Minibinder variants against a Fastidiosibacteraceae DUF2760 domain-containing protein

Target sequence: MPMKLTWRQRLSCLIKGKLENIEAKPVADAQQDIGCADEDAESTESAKQLLSILQKKGRLLDFLAQNLDHYDNEQVATVARVVHDQCKKALESYCTLVPVYHDQENHEVILEANYDKYSVELTGNVVHSTRFKGKLIHQGWKVEKMHLPKVAKEANLDILQPAEVEVL

Starting binder: GKTPEEIEILPEQARFLMSLAEQLIENGEQGSREFALLIRLLREAFKHIDDEVMARRFRRILERGAQ

Backbone model:
Amino acid sequence: MPMKLTWRQRLSCLIKGKLENIEAKPVADAQQDIGCADEDAESTESAKQLLSILQKKGRLLDFLAQNLDHYDNEQVATVARVVHDQCKKALESYCTLVPVYHDQENHEVILEANYDKYSVELTGNVVHSTRFKGKLIHQGWKVEKMHLPKVAKEANLDILQPAEVEVL
Amino acid sequence: GKTPEEIEILPEQARFLMSLAEQLIENGEQGSREFALLIRLLREAFKHIDDEVMARRFRRILERGAQ
């Protein structure tokens, strides 16, 4: 319990520190620095799109904004099952995610000195060698396919989900 | 753990539970165990929430979920 609260408190403090200037200007997306970063906006387009998909389909951002201390364990389990299922389906609609290694964990892996350091992270007794012998402790994650919808040029990707207003 | 009060589902929690129920309906999963559990939680919450807009939203969820 206390360790989870500390982790969430650290994340909240970091976000507040980074977002303070944005809160001081609720329409921060009108700042000159943002307006001058068309290449930066394009480079983050897919990331905003993915966040939007996970929020619209799975309510991920709503879930992350919840204070789980206000839920009992049964309520947390119910909510988590829904968000988990809906986010999983959303990702599967647009992505094929596979392990880096198909072998079962704890199987022996032999790597040459020129192994792909971006695909494999070595831990333990890592010394200079022409060959590494170890055990697979995590299969990893790799994107095999990802096809996000094309975004209209006029779309505002900063809006991950529109506000909803019920007319009386 | 239990919350400090047995009737402590807050309005912001109820809004979130309703959004999850609506998502399940959109995906045709209103027959799921999770949907039934969400409805049970929402019924308990609405014993103590006095908000006409939220109550109207919950009634729509119940009507759509029965289809």

All structures and changes in binding described here were predicted, not measured.

Trial 1. Should the binder carry F to K at position 16, the prediction ran, its affinity would fall sharply. In binder helix 1, F16 had rested against target D62, F63, Q66 and V79. The variant could not be placed reliably, probably because a charged side chain was a poor substitute for a ring on this partly hydrophobic patch. The starting binder remained the parent sequence, the best design so far.

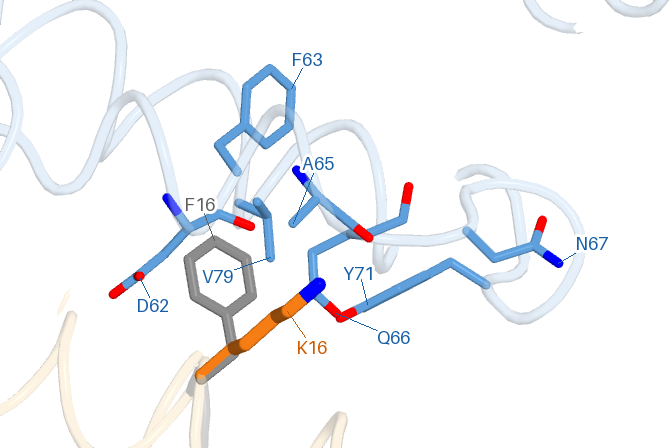
F to K at position 16, overlaid on the earlier pose, with the old side chain gray, the new one orange and target residues including D62, F63, Q66 and V79 blue. Each close-up shows one of several predicted models, with close polar atoms joined by dashes; the discussion ignores those that don't recur across predictions.

Trial 2. As I read the prediction, R to T at position 33 was a non-event for binding. Threonine removed a like-charge pairing between helix 2 and target R81 but made no lasting contact, and binder R40 lost its salt bridge to target E74. The mutation was dropped.

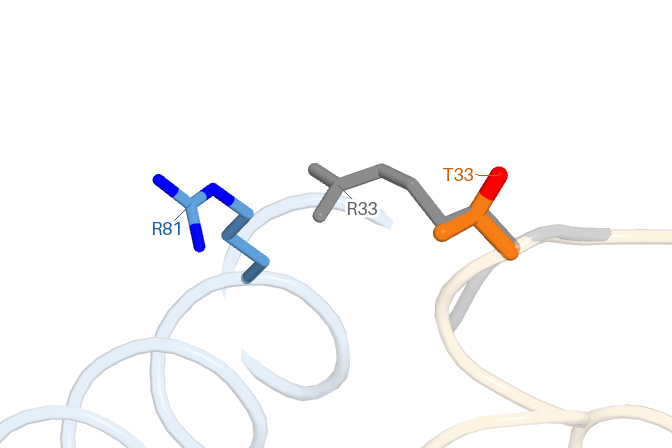
R to T at position 33, with target R81.

Trial 3. According to the model, Q to K at position 13 likely enhanced binding. This helix 1 residue kept its hydrogen bond to the target H70 backbone and its contact with Y71. Lysine also lay against H70 and hydrogen-bonded to target Q75, plausibly thanks to its long stem and polar tip, while binder I9 met H70. K13 entered the parent sequence.

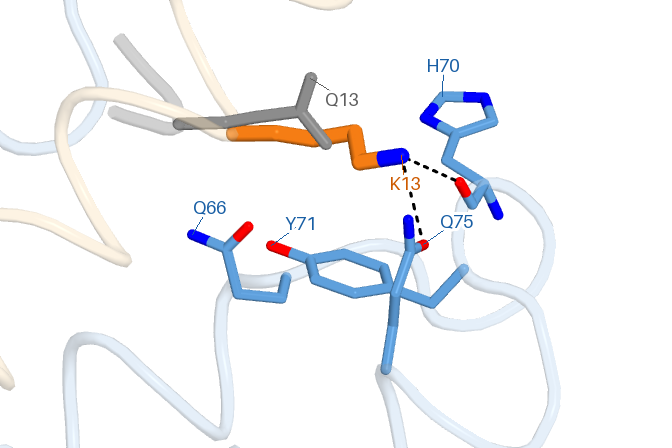
Q to K at position 13, with target H70, Y71 and Q75.

Trial 4. Predicted binding under Y in place of R at position 56 was preserved. Tyrosine, in helix 3, still touched target E166 but gave up the salt bridge to it and a hydrogen bond to the target V167 backbone. Binder V53 also lost contact with E166. These interactions seemed dispensable, but with no gain, R56 stayed.

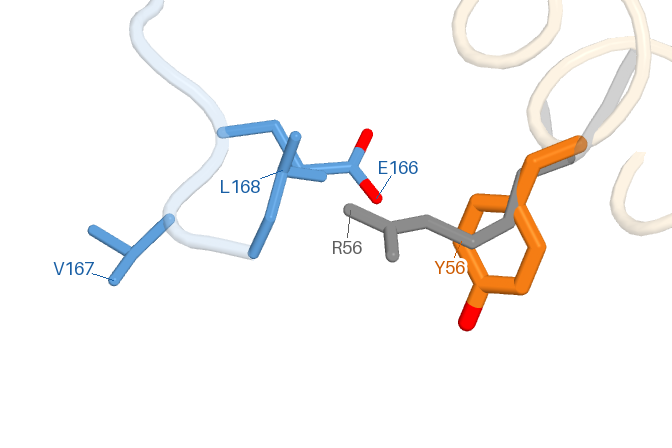
R to Y at position 56, with target E166, V167 and L168.

Trial 5. With Q to L at position 23, affinity was predicted to rise. Glutamine, in helix 1, had hydrogen-bonded to target R59 and the K57 backbone. Leucine lost those bonds but nestled against target K57, G58, R59 and Q86, and binder S19 gained a hydrogen bond to R59. An aliphatic group may have suited the nonpolar stems of K57 and R59. L23 was carried forward.

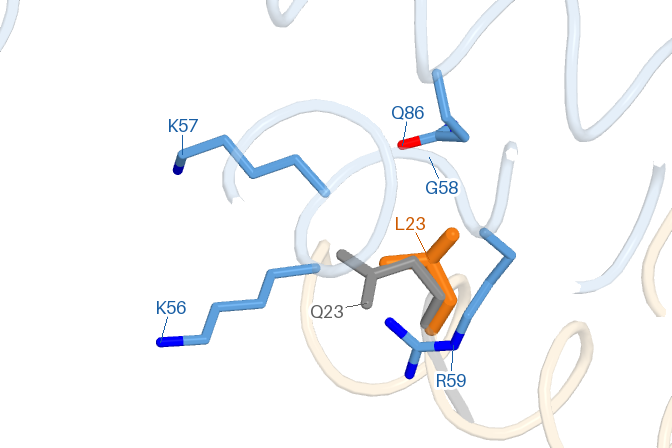
Q to L at position 23, with target K57, G58, R59 and Q86.

Trial 6. To my eye, R to E at binder position 59 made little difference to computed binding. Neither side chain engaged the target steadily from helix 3. Binder R56 lost its packing against target E166 and its hydrogen bond to the V167 backbone, at no evident cost. The parent sequence stood.

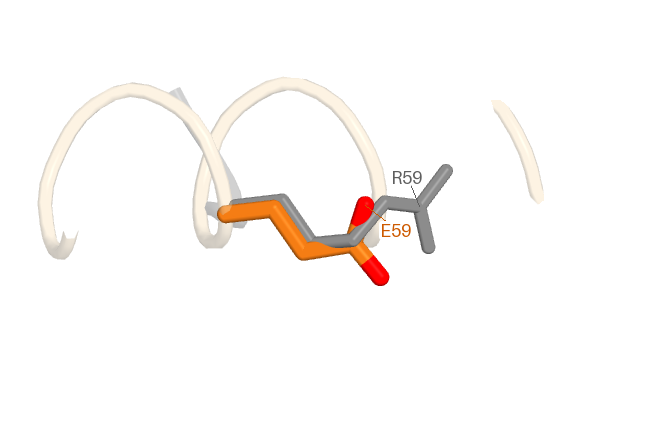
R to E at binder position 59, with no target residue near enough to draw.

Trial 7. The model suggested that L to T at position 41 likely had little effect on binding. Both side chains touched target Q75 from helix 2, so leucine's extra nonpolar bulk apparently added little. Threonine was not adopted.

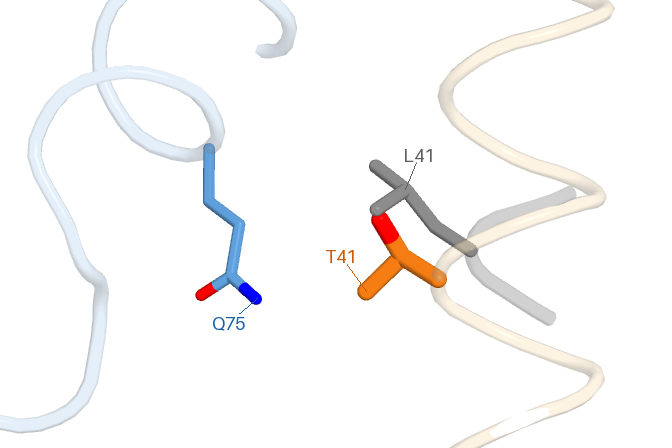
L to T at position 41, with target Q75.

Trial 8. Modelled binding was improved under L to F at position 41. Where leucine had reached only target Q75, the ring spanned E74, Q75 and T78, and binder E34 also met T78. A broad, flat side chain probably covered this target helix more fully. F41 joined the parent sequence.

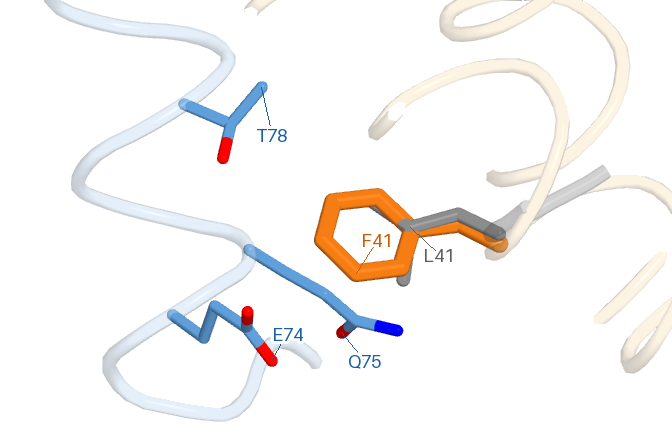
L to F at position 41, with target E74, Q75 and T78.

Trial 9. If the binder carried K to F at position 13, its affinity was expected to fall. The ring touched target Q66, Y71, Q75 and V79, but the hydrogen bonds to H70 and Q75 vanished, as did binder I9's contact with H70. Polar anchoring seemed worth more here than wider packing, and K13 stayed.

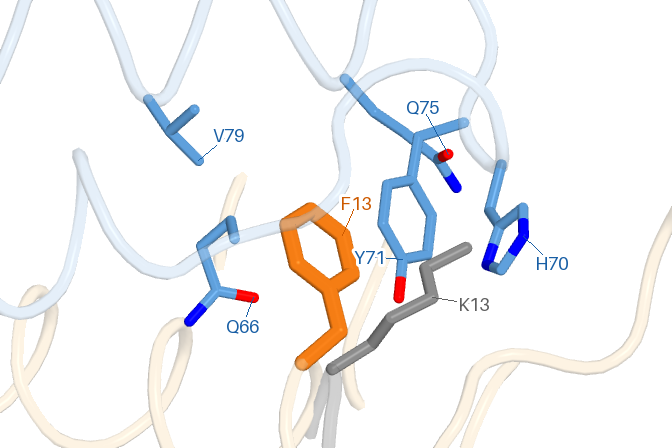
K to F at position 13, with target Q66, H70, Y71, Q75 and V79.

Trial 10. The way I saw it, L to Y at position 23 was a loss for predicted binding. Tyrosine reached target K56 and hydrogen-bonded to the K57 backbone but left G58. Although binder F16 gained contact with target Y71, hydrogen bonds from binder S19 to target R59 and binder E29 to target Q86 disappeared. The bulky ring may have unsettled its neighbours, and L23 was retained.

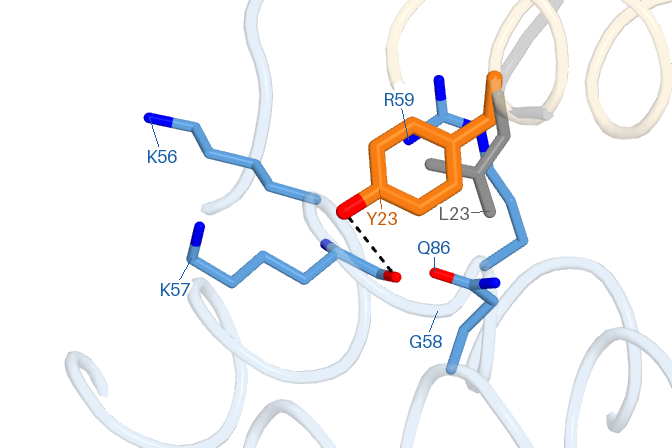
L to Y at position 23, with target K56, K57, G58, R59 and Q86.

Trial 11. From what the model said, E to K at position 44 likely left binding much as it was. This helix 2 position held no stable target contact with either charge, which presumably explained the indifference. E44 remained.

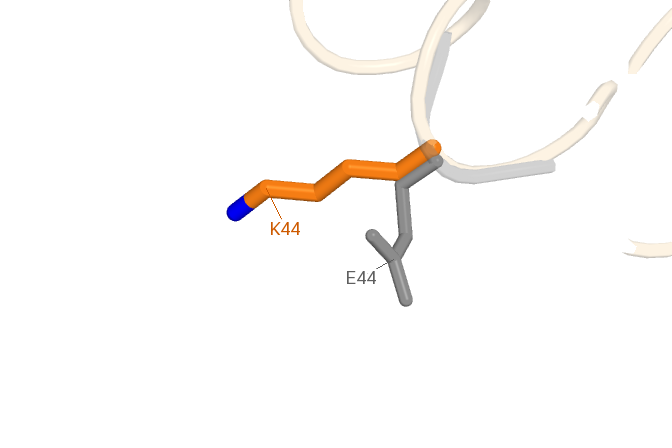
E to K at position 44, with no target residue near enough to draw.

Trial 12. Computed binding was maintained under R to L at position 33. Like threonine, leucine removed the positive charge near target R81 without finding a partner, suggesting that the repulsion cost little. The parent sequence was unchanged.

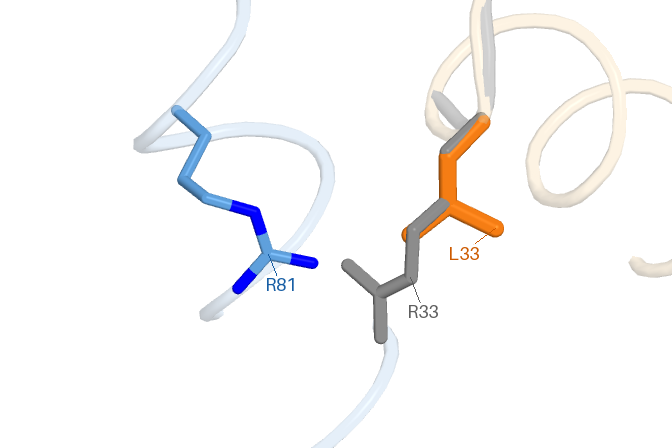
R to L at position 33, with target R81.

Trial 13. With L to V at position 23, affinity was predicted to hold steady. Valine still met target K57 and R59 but no longer G58 or Q86. Binder F16 gained contact with target Y71, binder S19 hydrogen-bonded to target D62, and binder E22 came near the like-charged target E164. Aliphatic contact with K57 and R59 may have sufficed, or the changes may have cancelled. L23 stayed.

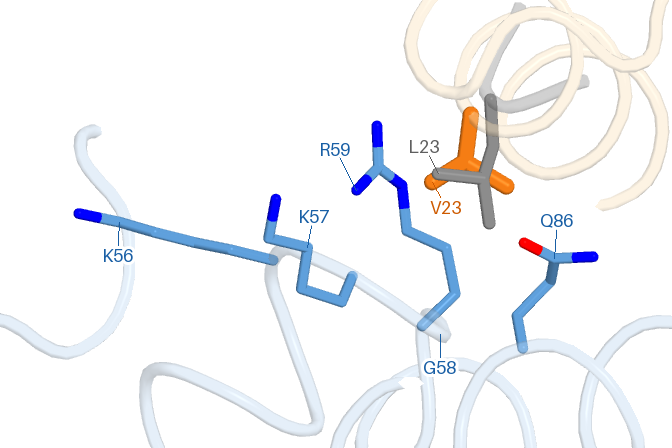
L to V at position 23, with target K57, G58, R59 and Q86.

Trial 14. I took V to Y at position 53 to be neutral for modelled binding. This helix 3 residue traded target E166 for L168, and binder R56 stopped packing against E166. Contact seemed merely to have moved, and the mutation was set aside.

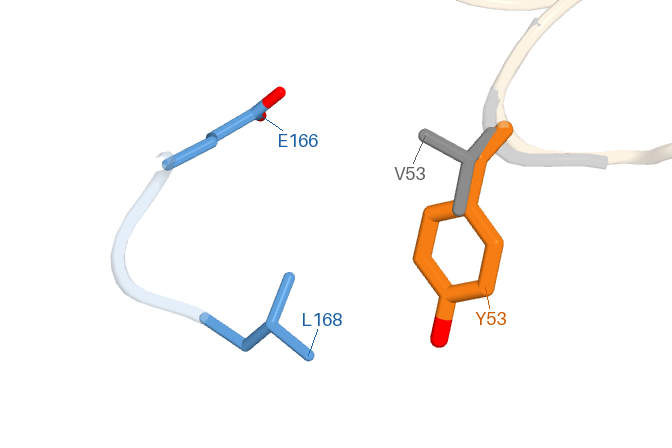
V to Y at position 53, with target E166 and L168.

Trial 15. By the model's account, R to K at position 40 likely had no appreciable effect on binding. Either residue formed a salt bridge from helix 2 to target E74, so the two appeared interchangeable. R40 was kept.

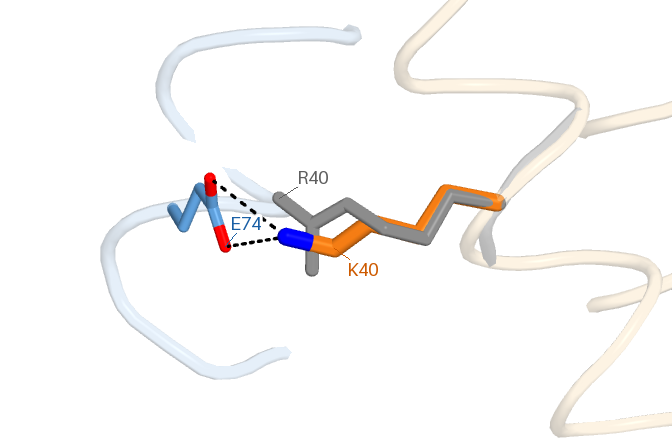
R to K at position 40, with target E74 and the old binder overlaid on the new pose.

Trial 16. Predicted binding was preserved under K to R at position 2. This loop residue near the binder's N-terminus made no persistent target contact before or after, and the mutation was not carried forward.

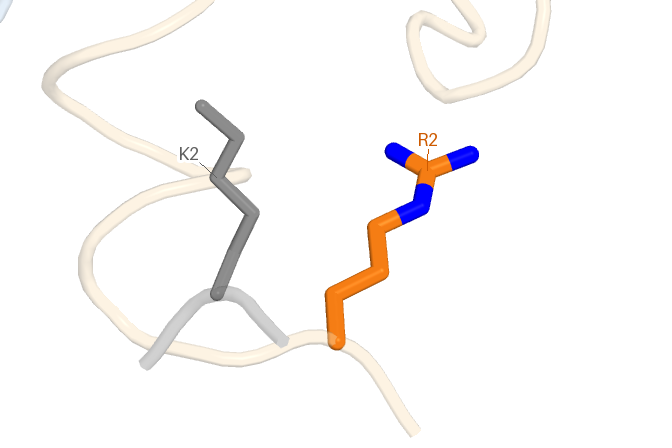
K to R at position 2, with the old binder overlaid on the new pose and no target residue near enough to draw.

The best design combined Q to K at position 13, Q to L at position 23 and L to F at position 41. It ranked far above the start in predicted binding, with a confidently modelled interface.

Final binder: GKTPEEIEILPEKARFLMSLAELLIENGEQGSREFALLIRFLREAFKHIDDEVMARRFRRILERGAQ

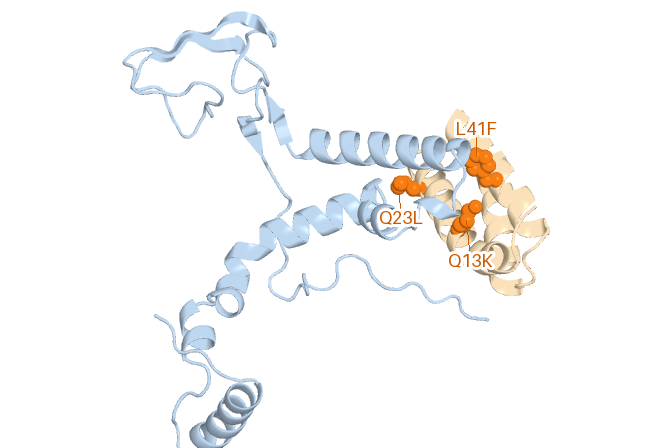
The final complex, with the target pale blue, the binder pale orange and side chains that differ from the start as orange spheres.

The predictions favored an interface carried by binder helices 1 and 2. They preferred F16 against target F63 and V79, a long hydrogen-bond donor such as lysine at position 13 beside target H70 and Q75, aliphatic leucine or valine at 23 against target K57 and R59, and phenylalanine at 41 across target E74, Q75 and T78. Binder L20, L24, L37 and L38 added nonpolar contact around target T78, V79 and V82, but were never varied.

The predictions disfavored lysine at binder position 16 most of all, and also phenylalanine at 13 and tyrosine at 23, so an aromatic ring was no general remedy. The mutations tried at positions 33 and 40, in helix 3 and away from the interface left predicted binding about the same.